Minibinder mutations against a Rokubacteria UPF0033 protein

A phenylalanine in a loop, followed directly by a cysteine and a proline, is the landmark of this site on a UPF0033 domain-containing protein from unclassified Candidatus Rokubacteria. The helices beside it offer both hydrophobic and charged side chains. All structures here are computer predictions, and each outcome is calculated from the modelled interface rather than measured.

Target sequence: MPVMADRKIDCVGLFCPVPILRVRDALRHMQPGQVLEMVSDDPAAPADMQSWAARSGHELVASDRHGPVFRFVVRKSR

Starting binder, 94 residues: MPYSKEEYKELIRAFLRKLAEEFIKEAKSMSDEEIEREAREFVEAMKKALGIPPDPEKYVRPVRGLMRNIKRTGSEEDLEKYIEDVLRYYFEPD

In silico complex, binder last:
């Protein structure tokens, strides 16, 4: 069952640290429990998102690959 | 601690600007493997010069990304934006 996102951001064509900064900026305007979807074609994105989620305390709910594009689903924890 | 947070930020900015200005001249000819090696060497030199505590992946990933952004666009007008993004990542809270 797909996770429905409260907000979506497109980071295709952007490399570290830009996707992380955009995720942080987007979450600032969201409420705890809400879900953000981000897509990226940066090969470093899976490792970046895992490391960032661990540091920030937000939940990385999904991490998928669809060809050259990675899709991440983050739940705001606080 | 020899430097304040703001002093570290400006010293790191100077390191990044030098890297960006030098790399844009060679960007077309460098492979992803060469970029990775250069980013790691740059961070080691910066760490040695500034005495920054070890967290190599935090410092390497944004430098690698900056170099990849420069290679992708070839844009001299965007260099300061790429540098500022790295500084935001290093110094802004998660």
């Amino acid at each position: 069952m797909p996770v429905m996102a409260d907000r979506k951001i497109d980071c295709v064509g952007l490399f570290c640290p830009v996707p992380i900064l955009r995720v942080r900026d987007a979450l600032r305007h969201m409420q705890p429990g809400q879900v953000l979807e981000m897509v990226s074609d940066d090969p470093a994105a899976p490792a970046d998102m895992q490391s960032w989620a661990a540091r920030s305390g937000h939940e990385l709910v999904a991490s998928d690959r669809h060809g050259p594009v990675f899709r991440f689903v983050v739940r705001k924890s606080r | 601690m020899p430097y304040s947070k703001e002093e570290y930020k400006e010293l790191i900015r100077a390191f990044l600007r030098k890297l960006a200005e030098e790399f844009i001249k060679e960007a077309k000819s460098m492979s992803d493997e060469e970029i990775e090696r250069e980013a790691r060497e740059f961070v080691e030199a910066m760490k040695k010069a500034l005495g920054i505590p070890p967290d190599p992946e935090k410092y390497v990933r944004p430098v690698r990304g900056l170099m990849r952004n420069i290679k992708r666009t070839g844009s001299e007008e965007d260099l300061e934006k790429y540098i500022e993004d790295v500084l935001r990542y290093y110094f802004e809270p998660d």

At the start, the binder's helix 3 lies along the target's G13 to P17 loop and reaches the target's D48. Helix 4 covers the target's P17, I20 and L21, and the binder's tail extends toward the target's R24, W52, R55 and S56. Each trial mutates the incumbent, the best design so far, and is compared with it.

Trial 1. Y82H is predicted to boost binding. Neither tyrosine nor histidine at this helix 4 position keeps a steady contact with the target, but the binder's V86, one turn along, now rests against the target's P17. The smaller ring may let the helix settle differently, an indirect effect that the contacts only suggest. H82 joins the incumbent.

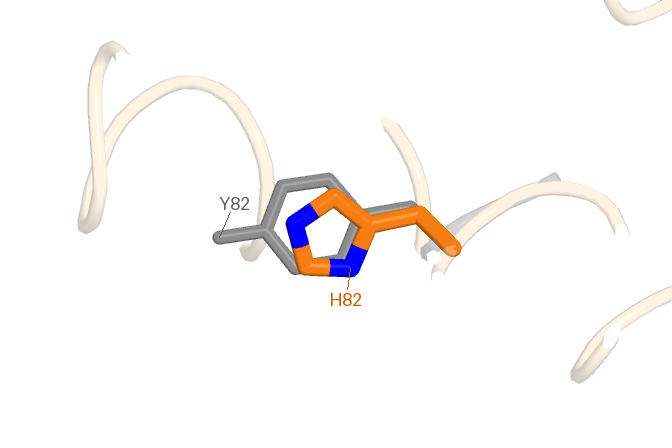
Y82H, with the old side chain in gray and the new in orange; target residues, blue in these close-ups, are too distant to appear here. In every panel, a dashed line is a polar contact in that particular model; the text counts only contacts that most of the models share.

Trial 2. R68K is expected to enhance affinity. Arginine and lysine at this helix 3 position both lie against the target's F15, and each offers an aromatic ring a long aliphatic stem and a positive tip. With the same partner before and after, the contacts do not explain the preference. K68 is carried forward alongside H82.

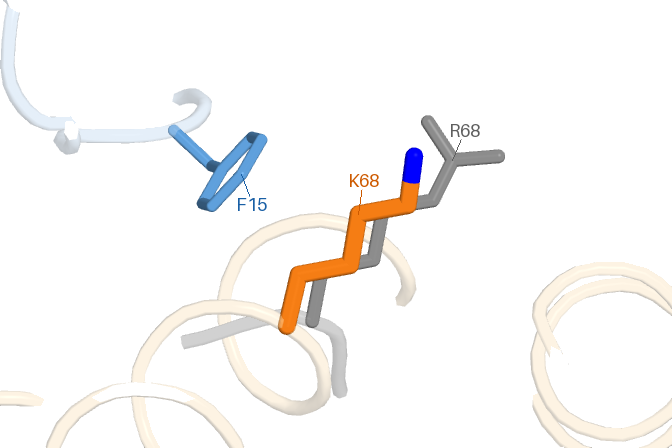
R68K beside the target's F15.

Trial 3. With N69R, the binder is predicted to bind more weakly. The helix 3 asparagine hydrogen-bonds to the backbone of the target's F15 and also packs against that residue. Arginine only grazes F15, and the binder's R72 stops packing on the target's G13. A short amide probably matches the distance to this loop better than a long, charged chain. N69 stays.

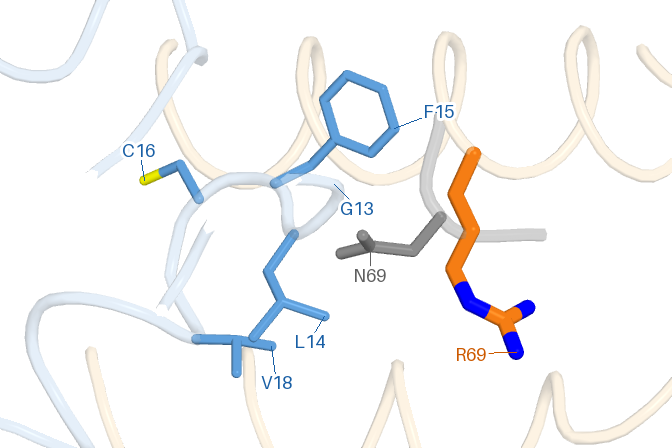
N69R with the target's G13, L14, F15, C16 and V18.

Trial 4. P62E is predicted to destabilize the complex severely. The proline, in helix 3, nestles against the target's C16 and P17, whereas glutamate retains only C16. A new backbone hydrogen bond from the binder's P93 to the target's R28 does not compensate. The likely cost is trading a compact, rigid ring for a flexible, charged chain on a largely nonpolar patch. The mutation is dropped.

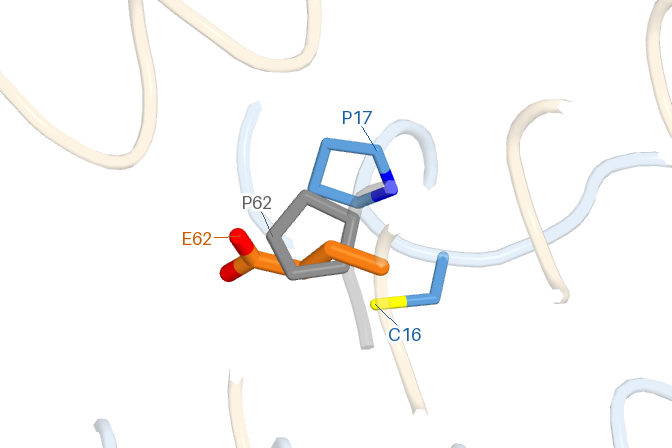
P62E next to the target's C16 and P17.

Trial 5. R61V is expected to reduce affinity. Arginine reaches from helix 3 to form a salt bridge with the target's D48. Valine, short and uncharged, cannot do so and leans on the target's C16 instead. That nonpolar contact appears to be worth less than the charge pair it replaces, and the incumbent keeps R61.

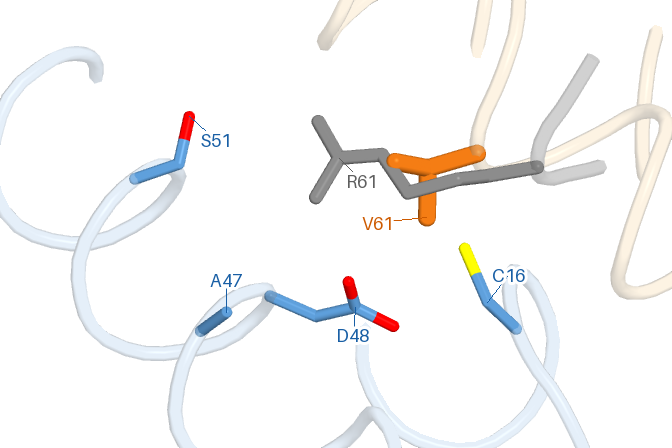
R61V with the target's C16, A47, D48 and S51.

Trial 6. R88Y is predicted to diminish binding sharply. On helix 4, the arginine packs against the target's L21 and pairs with its D25, despite lying near the like charge of its R24. Tyrosine keeps L21 and hydrogen-bonds to the target's R28, but gives up the salt bridge. The binder's tail suffers too: E92 loses its bridge to the target's R24, and D94 no longer packs on the target's W52 or R55. The bulky ring may be displacing the tail. R88 remains.

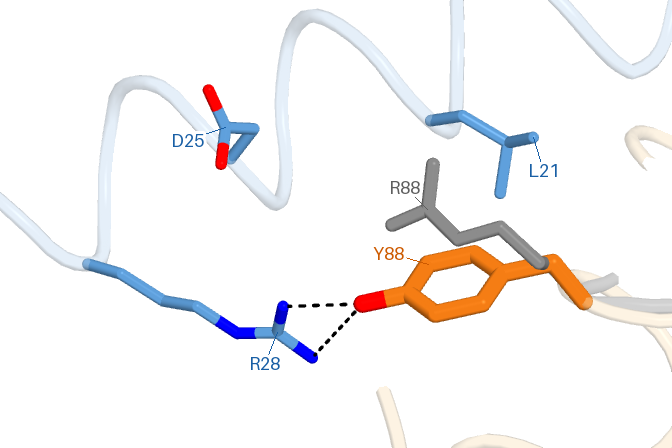
R88Y with the target's L21, D25 and R28.

Trial 7. The R88Q variant is predicted to bind more weakly than the incumbent. Glutamine still covers the target's L21 and removes the positive charge near the target's R24, but it cannot form the salt bridge with the target's D25. With no losses seen elsewhere, this trial points more cleanly to the value of that bridge. Glutamine is not kept.

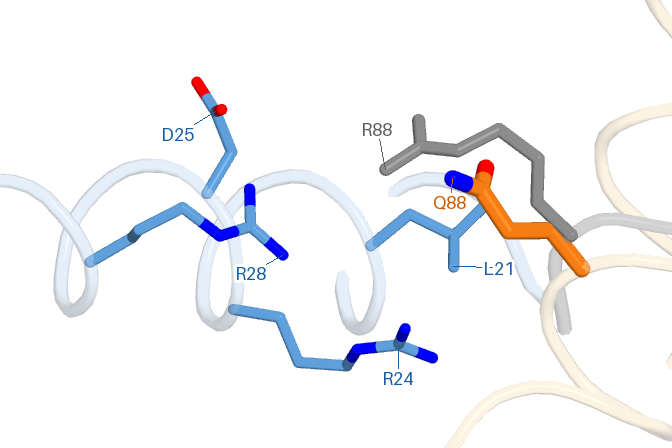
R88Q among the target's L21, R24, D25 and R28.

Trial 8. Reversing the charge with R88E is predicted to destabilize the complex. Glutamate might seem suited to the target's nearby R24 and R28, yet it pairs with neither and only packs on the target's L21. Tyrosine, glutamine and glutamate all preserve that packing and all lose the target's D25, so the acid is probably the partner that matters. R88 is retained.

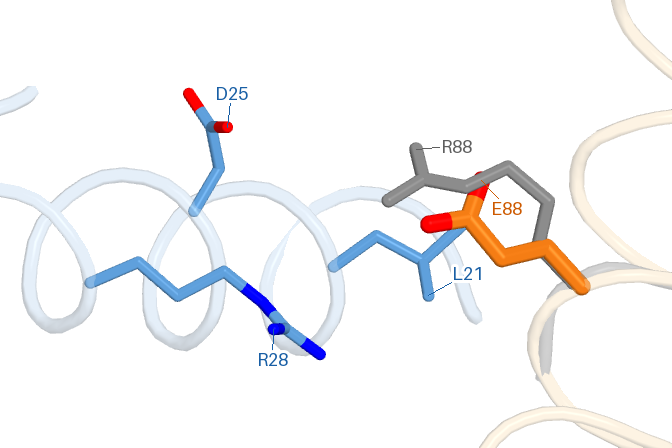
R88E with the target's L21, D25 and R28.

Trial 9. R72V is predicted to leave binding about the same. The helix 3 arginine packs on the target's G13 and hydrogen-bonds to its backbone, while valine merely brushes the target's F15. Losing the bond costs little, perhaps because water can satisfy a backbone group at the edge of the site equally well. With nothing gained, the incumbent keeps R72.

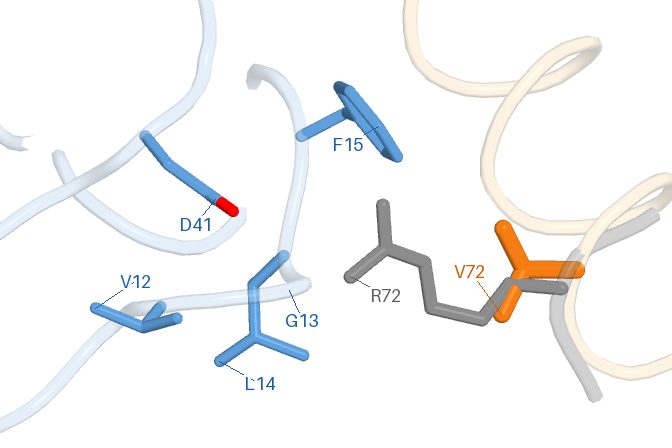
R72V with the target's V12, G13, L14, F15 and D41.

Trial 10. Y89M is expected to reduce affinity greatly. The tyrosine extends from helix 4 onto the target's P17 and I20. With methionine, the binder has no reliably predicted placement on the target, so no new contacts can be described. A flexible hydrophobic chain seems a poor substitute for a broad, flat ring here. Y89 stays.

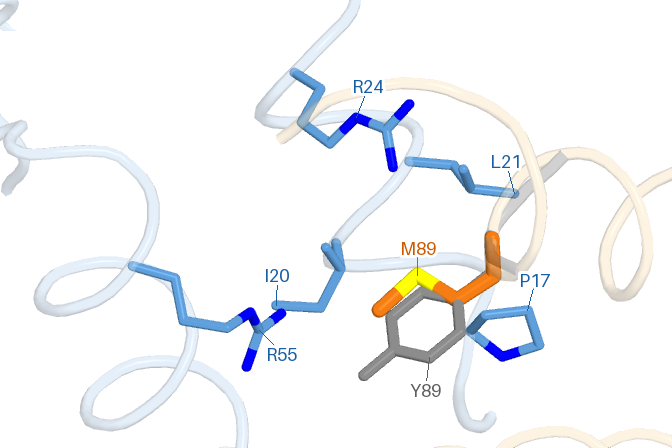
Y89M with the target's P17, I20, L21, R24 and R55.

Trial 11. K58F is predicted to boost binding substantially. The lysine, in helix 3, has no steady target contact, whereas phenylalanine packs on the target's R55. An aromatic face suits an arginine's stem and flat, charged head, which a lysine would tend to repel. The binder's R61 also gains a hydrogen bond to the target's S51, while its D94 stops packing on R55. The new packing and the new bond may both contribute. F58 joins H82 and K68 in the incumbent.

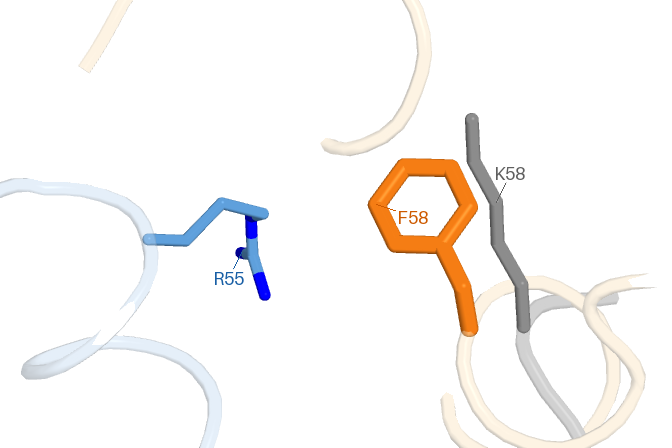
K58F beside the target's R55.

Trial 12. Y90V is expected to have little effect on affinity. Although it directly follows the binder's Y89 in helix 4, this position makes no lasting target contact as either tyrosine or valine. The binder's R72 picks up packing on the target's F15, without evident benefit. The incumbent is unchanged.

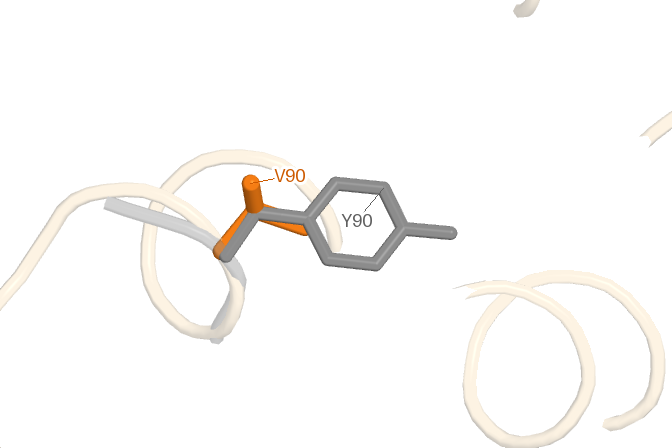
Y90V, with no target residue near enough to draw.

Trial 13. With E34D, the predicted stability of the complex is essentially unchanged. The mutation shortens an acidic side chain in helix 2 while preserving its charge. Neither version engages the target, which fits the neutral result, and E34 is left in place.

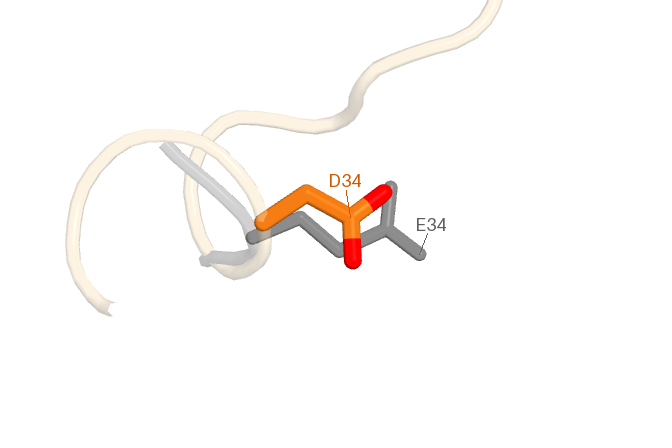
E34D, with no target residue in range.

Trial 14. E92Q is predicted to diminish binding. The glutamate in the binder's tail forms a salt bridge with the target's R24, and glutamine makes only glancing contact with that arginine. Since the two side chains are nearly the same size and shape, the negative charge is the likely source of the difference. E92 is kept.

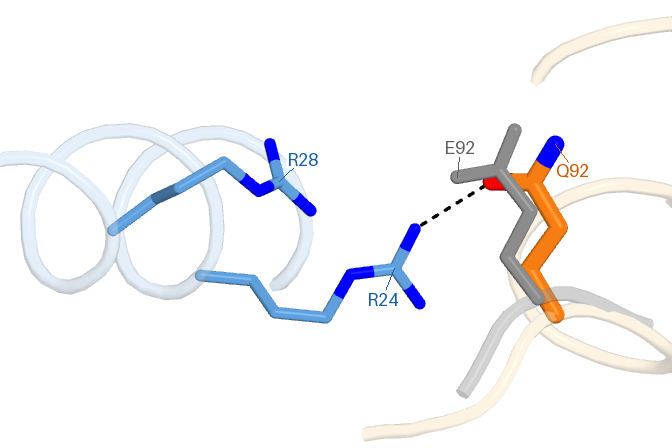
E92Q with the target's R24 and R28.

Trial 15. The P62D variant is predicted to bind far more weakly. Proline's fit against the target's C16 and P17 gives way to a complex whose arrangement is too uncertain to interpret. Aspartate is closer to proline in size than glutamate is, but it too lacks the nonpolar ring, and its charge would be costly to bury. The incumbent retains P62.

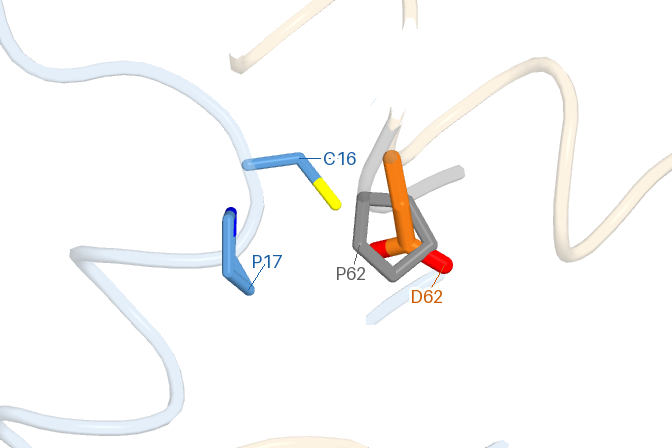
P62D near the target's C16 and P17.

Trial 16. E44A is predicted to make little difference to binding. This helix 2 position has no steady contact with the target before or after the acid is removed. The binder's R72 again gains packing on the target's F15, and again the outcome hardly moves. The mutation is not carried forward.

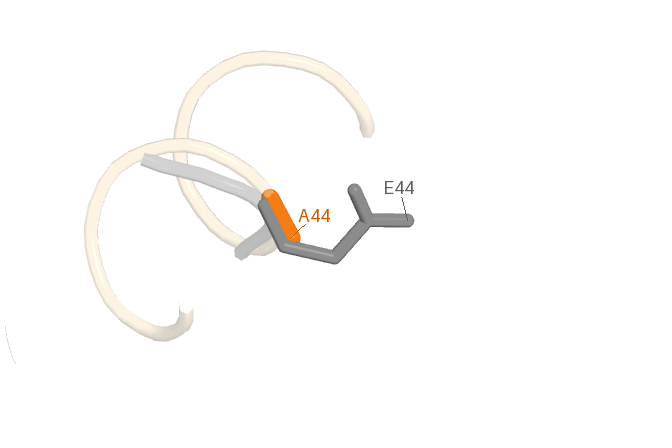
E44A, too far from the target for any of its residues to be shown.

Trial 17. P62M is predicted to destabilize the complex markedly. Methionine keeps proline's contact with the target's P17 but loses its C16, and the contacts of helix 3 rearrange. The binder's F58 moves from the target's R55 to its C16 and D48. The binder's R61 gains packing on the target's A44 but loses its hydrogen bond to S51, and the binder's N69 loses its bond to the target's F15 backbone. Since a nonpolar replacement fares poorly, as both acids do, proline's compact shape and rigidity probably matter most. P62 stays.

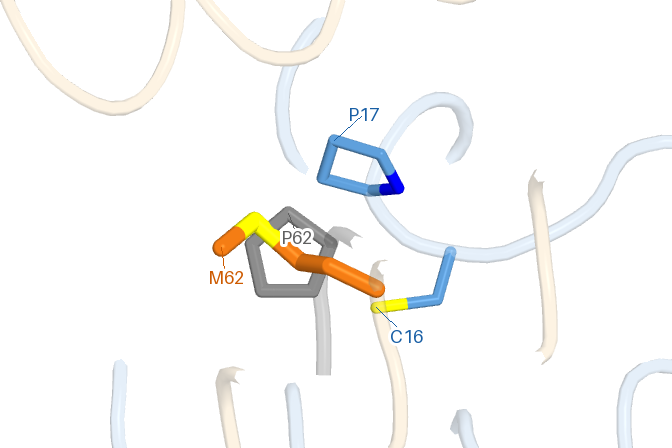
P62M against the target's C16 and P17.

Trial 18. R61K is expected to reduce affinity steeply. In this incumbent, the arginine packs on the target's D48, forms a salt bridge with it and hydrogen-bonds to the target's S51. Lysine preserves only the bridge, and the binder's F58 loses its packing on the target's R55. Charge alone thus seems insufficient: arginine's broad guanidinium group can serve neighbouring partners at once, as neither lysine nor valine does here. R61 is retained.

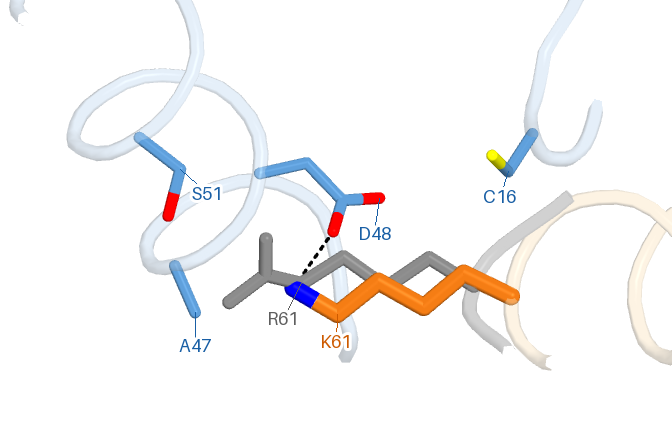
R61K with the target's C16, A47, D48 and S51.

Trial 19. Y89K is predicted to diminish binding drastically. The tyrosine covers the target's P17 and I20 and, in this incumbent, also hydrogen-bonds to the target's R55. Lysine, like methionine, yields no dependable model of the complex. Both lack the ring and its hydroxyl, so these trials cannot separate the two, and lysine would also bring a charge to a hydrophobic patch. Y89 remains.

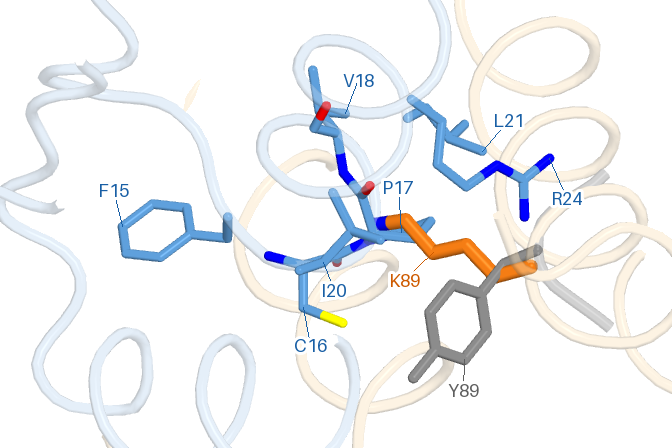
Y89K laid onto the earlier design's pose, with the target's F15, C16, P17, V18, I20, L21 and R24.

The best design overall is the incumbent from trial 11, carrying K58F/R68K/Y82H. It is predicted to bind far more tightly than the starting binder, and its interface is modelled with confidence.

Final sequence: MPYSKEEYKELIRAFLRKLAEEFIKEAKSMSDEEIEREAREFVEAMKKALGIPPDPEFYVRPVRGLMKNIKRTGSEEDLEKHIEDVLRYYFEPD

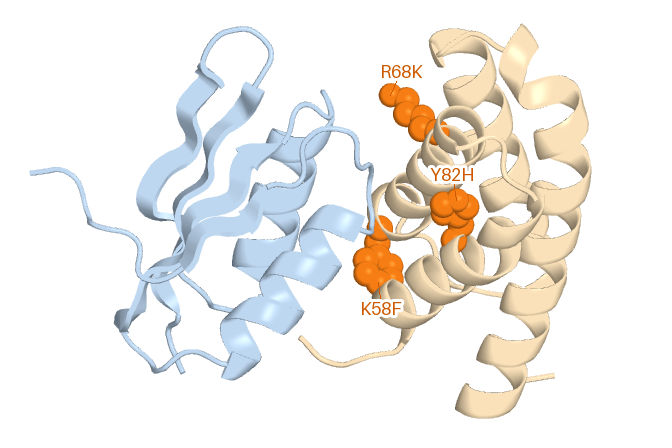
The whole final complex, with the target in pale blue, the binder in pale orange and the side chains that differ from the start as orange spheres.

The predictions favor a binder that fits closely around the target's P17, with proline at binder position 62 against C16 and P17, and tyrosine at 89 over P17 and I20. At the target's F15, they favor a short asparagine at binder position 69 to bond with the backbone, and lysine over arginine at 68. An aromatic ring at binder position 58, against the target's R55, gives the largest predicted gain. Histidine at 82 also helps, apparently indirectly.

Around that core, the predictions favor matched charges: the binder's R61 for the target's D48 and S51, its R88 for the target's D25 and L21, and its E92 for the target's R24. Binder positions 34, 44, 72 and 90 tolerate the substitutions tried. The changes to avoid are putting flexible or charged side chains in place of the binder's P62 or Y89, lengthening its N69 to arginine, giving up any of those salt bridges, and treating lysine as equivalent to arginine at 61.